Q: What surface of the target does this binder cover?

A: The binder, a nanobody, covers a patch made mostly of loops on hydroxyacylglutathione hydrolase GloC from an unclassified Lentisphaerota bacterium. All structures and binding effects here are computed, and none is measured.

Q: The target sequence is MENFRVIPVGMLAVNCYLVLDEAAERLFVVDPGDDADLIVAAAREMPHREAVILLTHAHVDHIGAVPEVARALKVKTVWLAPGDVPMYGSPSNNLLPYLAAVAGLPPTVSEWPWRDPELLSTPGHSRGGSCFYFRSRKILLSGDTLFAGSVGRTDFPGGDFALLEQGIREKILTLPDEVKVYPGHGPATTVGAERRNNPYLV

The starting nanobody, numbered sequentially rather than by an antibody scheme, is QVQLVESGGGLVQPRGSLRLSCAASGFTFSIENPSWYRQAPGKEREMVSTIRTGDGKINYSDSVKGRFTISRDNAKNTVYLHMNSLKPEDTAVYYCNAHVGLAYPWGQGTQVTVSS

Might changing binder phenylalanine 27 to leucine be expected to weaken binding?

A: No; it should bind better, and this design becomes the parent sequence. Both side chains at this CDR1 position rest against the target's Met11, Leu12 and Tyr98. Leucine may fit that hydrophobic patch more comfortably.

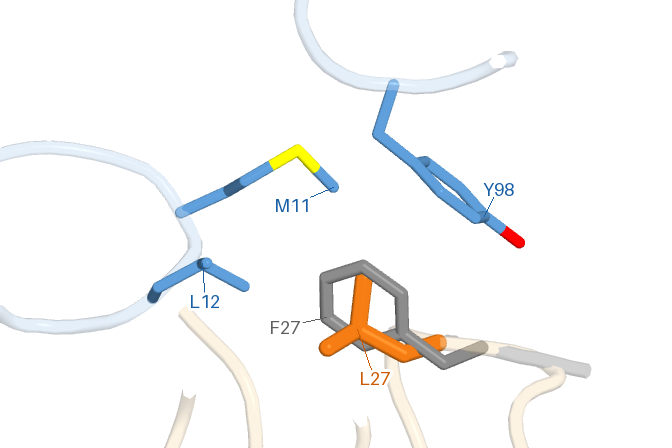
Phenylalanine 27 to leucine beside Met11, Leu12 and Tyr98, with the old side chain gray, the new orange and target residues blue. Throughout, dashed lines are the polar contacts of just the one model drawn; the text follows the consensus of the predictions, so the two can differ.

Q: Does isoleucine 51 to aspartate compromise binding relative to the parent sequence?

A: No, it is predicted to match it, so the parent stays. This CDR2 isoleucine only grazes the target's Tyr200, and aspartate makes no lasting contact.

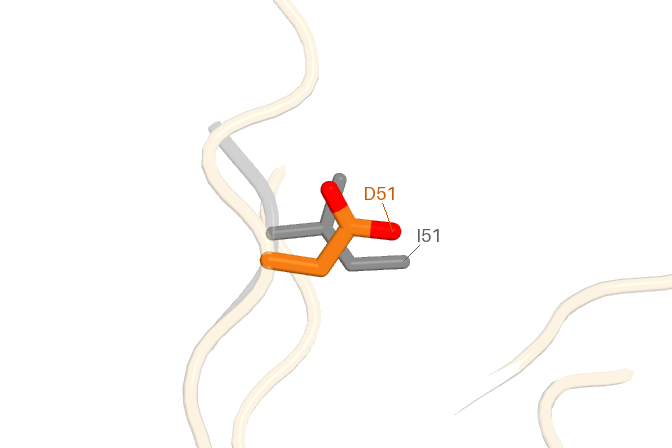
Isoleucine 51 to aspartate, with no target residue close enough to draw.

Q: Do threonine 28 to tyrosine and alanine 103 to tyrosine make a better binder?

A: No, a far worse one is predicted, with no reliable bound arrangement. In the parent, Thr28 hydrogen-bonds to the target's Tyr98, and Ala103 in CDR3 sits against the target's Leu12. Either large ring could be responsible.

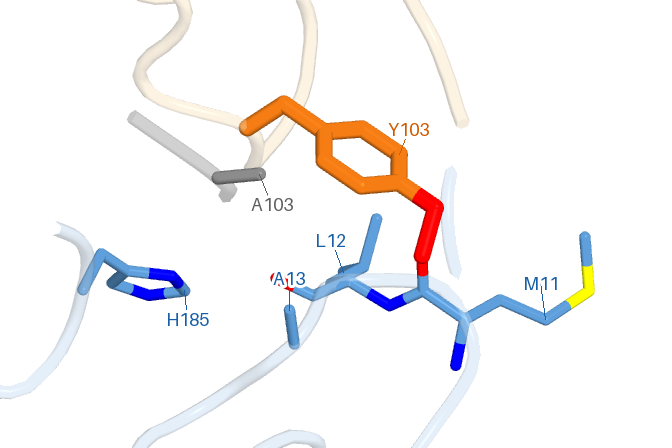
Alanine 103 to tyrosine near the target's Met11, Leu12, Ala13 and His185.

Q: Briefly: tyrosine 104 to serine and binding?

A: No real effect is expected, and the parent stays. This CDR3 tyrosine touches the target's Phe147 and Ser150, while serine retains only Phe147. The ring seems dispensable.

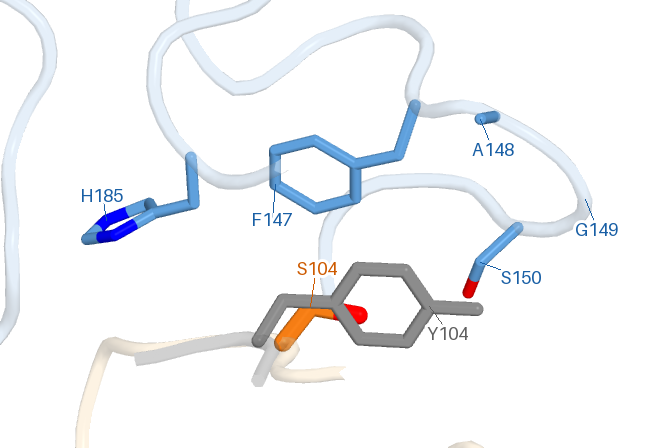
Tyrosine 104 to serine beside the target's Phe147, Ser150 and neighbors.

Q: Might glutamate 32 to glutamine with alanine 103 to tyrosine be expected to bind more poorly?

A: Yes, far poorer binding is expected, without a dependable placement. Glu32 in CDR1 only brushes the target's Arg153. Tyrosine 103 again replaces a small side chain against the target's Leu12, so crowding is a suspect, though it isn't tested alone.

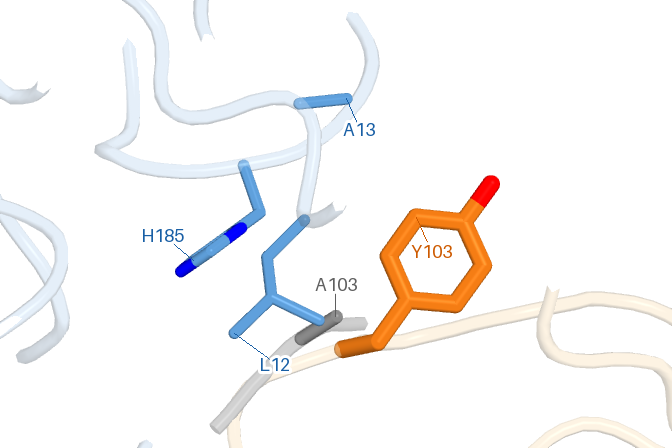
Alanine 103 to tyrosine near the target's Leu12, Ala13 and His185.

Q: Do leucine 27 to serine and threonine 28 to aspartate compromise binding?

A: Yes, severely in the prediction, which finds no convincing complex. Serine removes hydrophobic bulk from the target's Met11, Leu12 and Tyr98, while aspartate puts a charge beside that tyrosine. Their effects can't be separated.

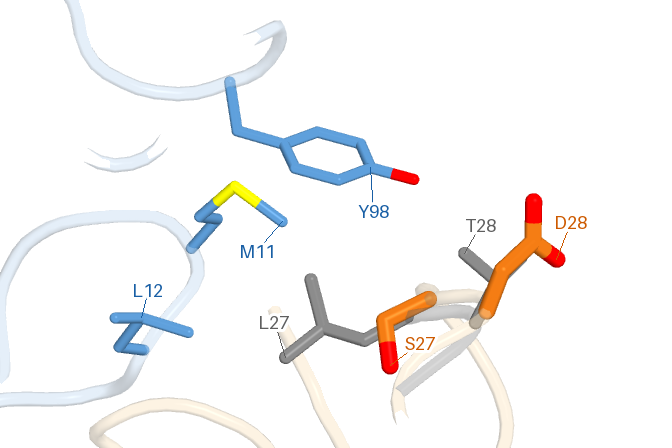
Leucine 27 to serine and threonine 28 to aspartate by the target's Met11, Leu12 and Tyr98.

Q: Does alanine 103 to threonine make this a better binder?

A: No, it is predicted to be far worse, with no trustworthy placement. Even a modest branched side chain seems too much against the target's Leu12, which fits the results of both tyrosine 103 designs.

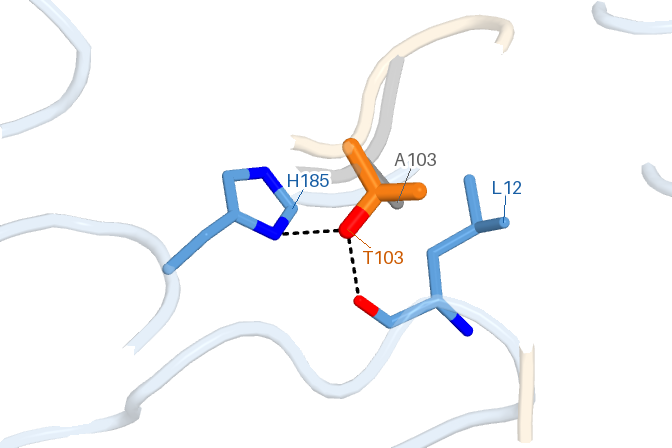
Alanine 103 to threonine near the target's Leu12 and His185.

Q: Briefly: tyrosine 104 to asparagine and binding?

A: It improves predicted binding and gives the new parent sequence. Like serine, asparagine keeps the target's Phe147 and releases Ser150. Here, though, binder His99 gains a hydrogen bond to that serine, and binder Tyr37 meets the target's Pro199. The benefit may come from neighbors settling differently.

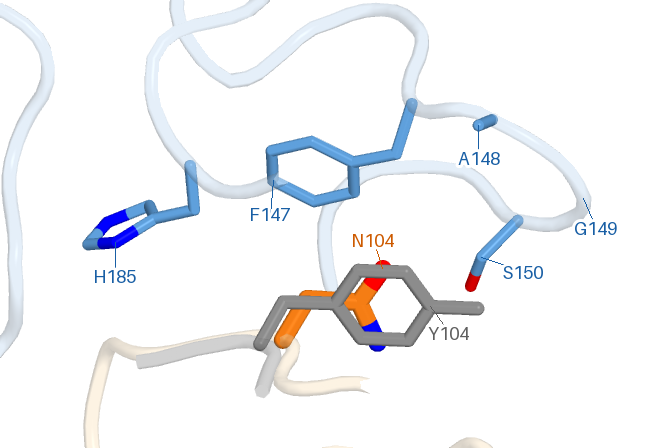
Tyrosine 104 to asparagine beside the target's Phe147, Ser150 and neighbors.

Q: Might glutamate 32 to aspartate be expected to bind more poorly?

A: Yes, poorer binding is expected. Aspartate turns a glancing contact with the target's Arg153 into a salt bridge, but binder His99 loses its hydrogen bond to the target's Ser150. That loss may outweigh the charge pairing.

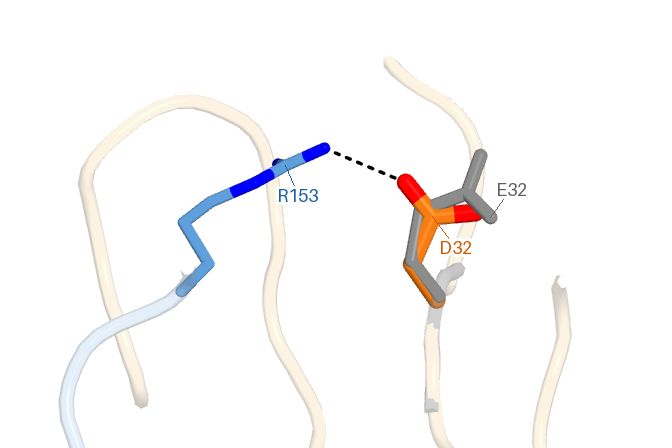
Glutamate 32 to aspartate beside the target's Arg153.

Q: Do phenylalanine 29 to leucine and glycine 101 to serine compromise binding?

A: Yes, they are predicted to. Leucine 29 keeps the target's Tyr98 but loses Leu95, as does binder Leu102. Serine 101 preserves the backbone hydrogen bond to the target's Arg153, and binder Ala103 gains the target's His185. Looser packing around Leu95 is a plausible cause, but neither change is isolated.

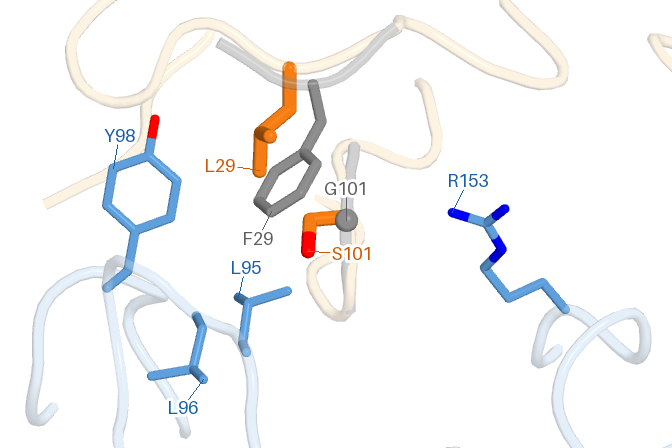
Phenylalanine 29 to leucine and glycine 101 to serine near the target's Leu95, Leu96, Tyr98 and Arg153.

Q: Does threonine 28 to methionine make this a better binder?

A: No, it is predicted to be no different, so it isn't kept. The side-chain hydrogen bond to the target's Tyr98 disappears while the backbone one survives, suggesting that the hydroxyl matters little.

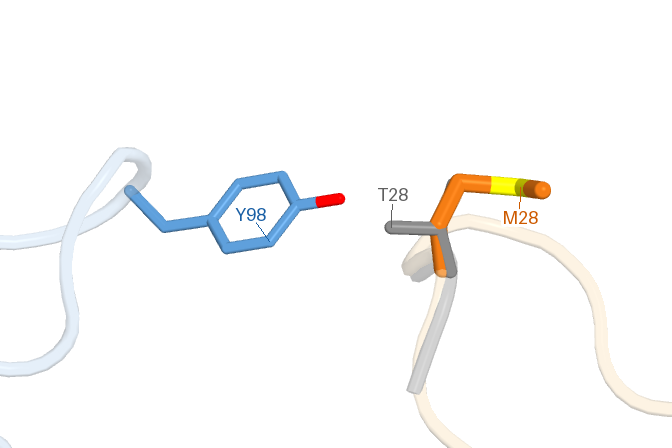
Threonine 28 to methionine beside the target's Tyr98.

Q: Briefly: leucine 102 to isoleucine and binding?

A: It greatly impairs predicted binding, leaving no credible complex. This CDR3 leucine nestles among the target's Leu12, His59, Asp61, Leu95 and Phe156, with its backbone hydrogen-bonded to His185. Isoleucine is the same size but branches nearer the backbone, so the pocket probably selects for shape.

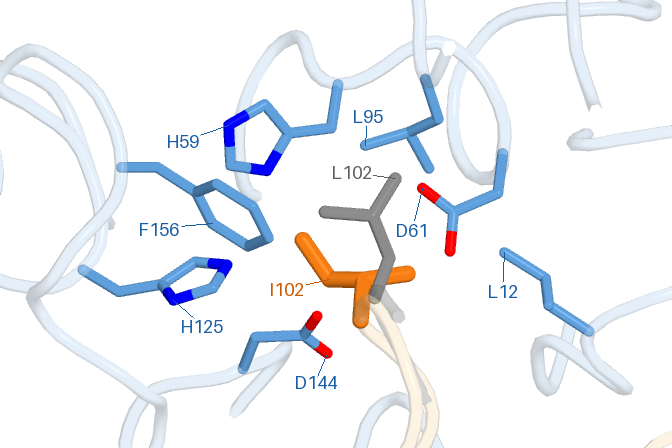
Leucine 102 to isoleucine amid the target's Leu12, His59, Asp61, Leu95, Phe156 and neighbors.

Q: Might threonine 50 to asparagine be expected to bind more poorly?

A: No; binding should be similar, and the parent stays. This CDR2 threonine lies against the target's Pro199, which asparagine hardly reaches. The contact appears to be minor.

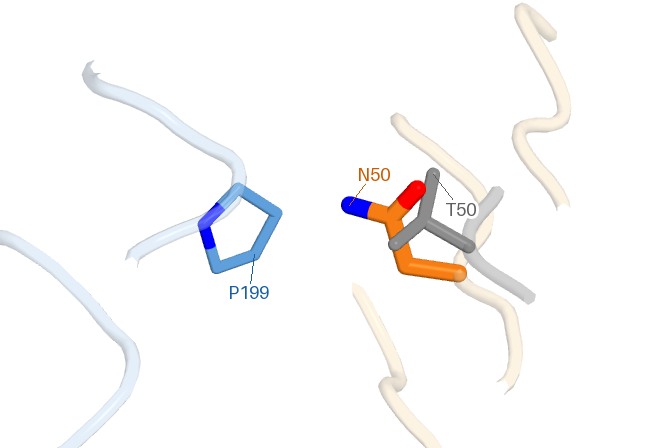
Threonine 50 to asparagine beside the target's Pro199.

Q: Does glutamate 32 to valine compromise binding?

A: Yes, heavily in the prediction, with no reliable placement. Glutamate's faint contact with the target's Arg153 doesn't explain so large a drop. A branched hydrophobic residue may disturb the CDR1 loop.

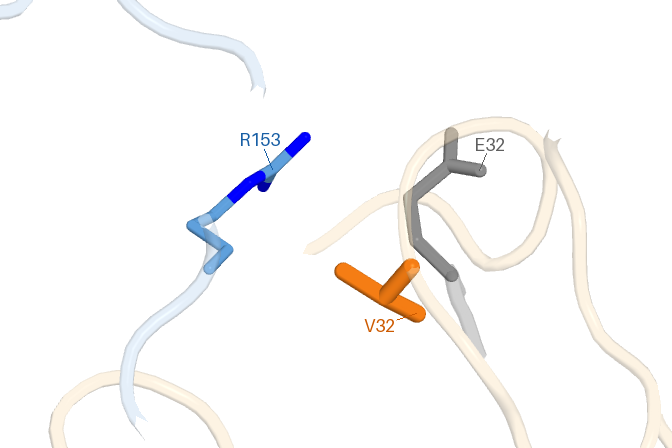
Glutamate 32 to valine, laid onto the earlier design's pose, near the target's Arg153.

Q: Does threonine 28 to phenylalanine make this a better binder?

A: No, predicted binding is about the same, and threonine stays. As with methionine, only the backbone hydrogen bond to the target's Tyr98 remains. A ring is tolerated here, which points further toward position 103 in the double-tyrosine design.

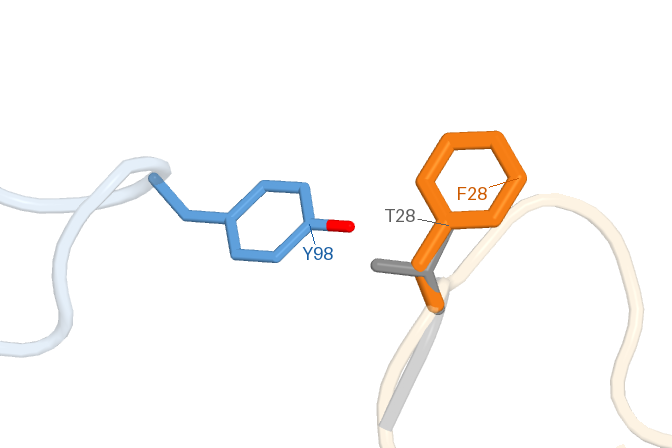
Threonine 28 to phenylalanine beside the target's Tyr98.

Q: Briefly: threonine 53 to aspartate with histidine 99 to tyrosine, and binding?

A: The pair improves predicted binding, and both enter the parent sequence. Position 53 in CDR2 has no lasting target contact either way. In CDR3, tyrosine 99 keeps the hydrogen bond to the target's Val151 backbone and the packing on Arg153, drops the bond to Ser150 and adds contact with Gly152.

Binder Asn33 now hydrogen-bonds to the target's Tyr200, and binder Glu32 forms a salt bridge with Arg153, though close to the like-charged Asp155. The larger ring may fill this area better, but the credit belongs to the pair.

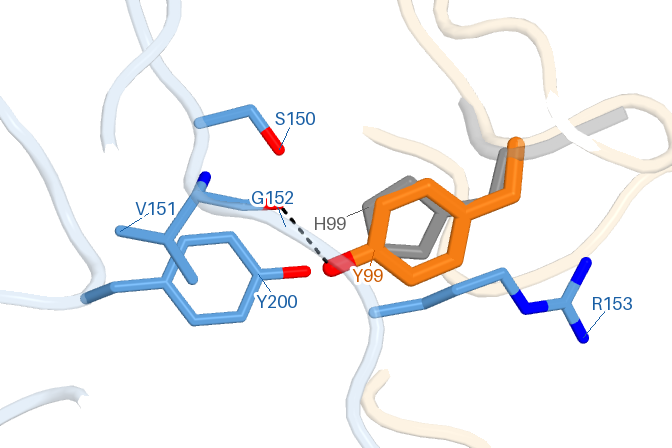
Histidine 99 to tyrosine beside the target's Ser150, Val151, Gly152, Arg153 and Tyr200.

Q: Might leucine 27 to arginine with phenylalanine 29 to leucine be expected to bind more poorly?

A: Yes, much poorer binding is expected. Arginine gives up leucine's hold on the target's Leu12 and Tyr98, and leucine 29 again loses the target's Leu95. Binder Ala103 gains the target's His185, which apparently can't offset the combined loss of hydrophobic packing.

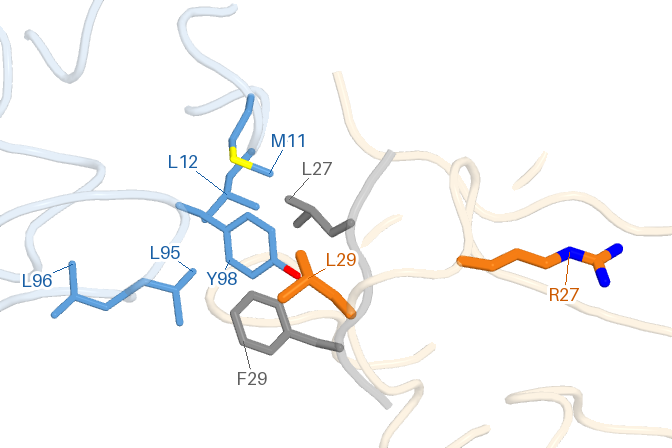
Leucine 27 to arginine and phenylalanine 29 to leucine near the target's Met11, Leu12, Leu95, Leu96 and Tyr98.

Q: Does glutamate 32 to aspartate compromise binding relative to this parent sequence?

A: No, it is predicted to match it, and glutamate stays. Aspartate keeps the salt bridge to the target's Arg153, packs against it and avoids Asp155. The earlier penalty may be absent because this parent has no His99 hydrogen bond to lose.

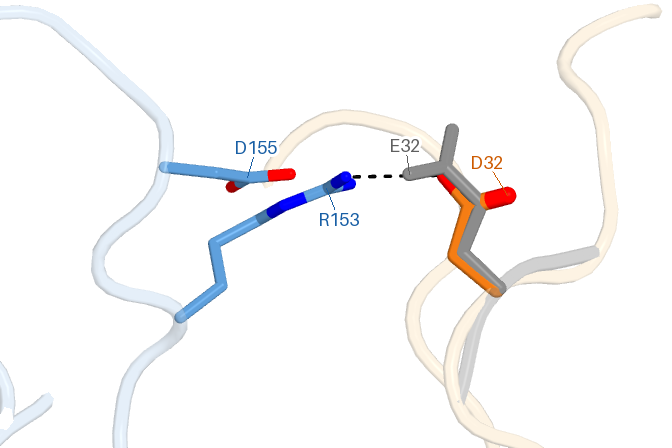
Glutamate 32 to aspartate near the target's Arg153 and Asp155.

Q: Which design is best overall?

A: The one combining phenylalanine 27 to leucine, threonine 53 to aspartate, histidine 99 to tyrosine and tyrosine 104 to asparagine. It is predicted to bind far better than the start, with a confidently modelled interface.

Its sequence is QVQLVESGGGLVQPRGSLRLSCAASGLTFSIENPSWYRQAPGKEREMVSTIRDGDGKINYSDSVKGRFTISRDNAKNTVYLHMNSLKPEDTAVYYCNAYVGLANPWGQGTQVTVSS

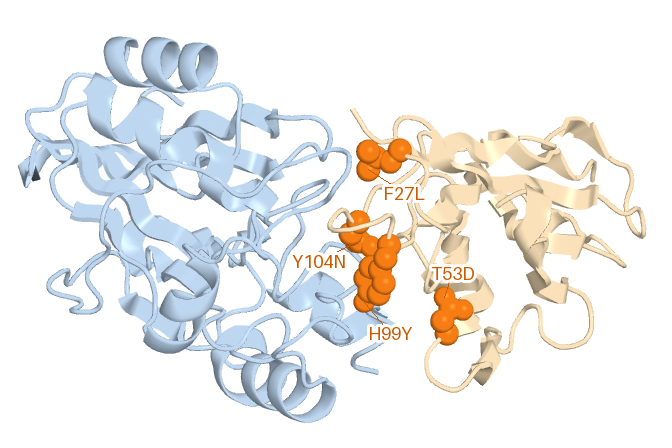
The final complex, target pale blue and binder pale orange, with side chains that differ from the start as orange spheres.

Q: What does this target want from a binder?

A: The predictions favor a closely fitting CDR3, with leucine at 102 in the target's pocket and a small alanine at 103 against its Leu12. They favor asparagine at 104 and, together with aspartate 53, tyrosine at 99 along the target's Val151 to Arg153.

In CDR1, they favor hydrophobic cover for the target's Leu12, Leu95 and Tyr98, from leucine at 27 and probably phenylalanine at 29, plus an acidic residue at 32 facing Arg153. Binder positions 28, 50 and 51 appear more forgiving. Framework residues Tyr37, Glu44 and Trp106 also make contacts, but their importance is untested.

The predictions argue against isoleucine at 102, added bulk at 103 and valine at 32. Polar or charged residues at 27 also look unfavorable, though they appear only alongside other changes.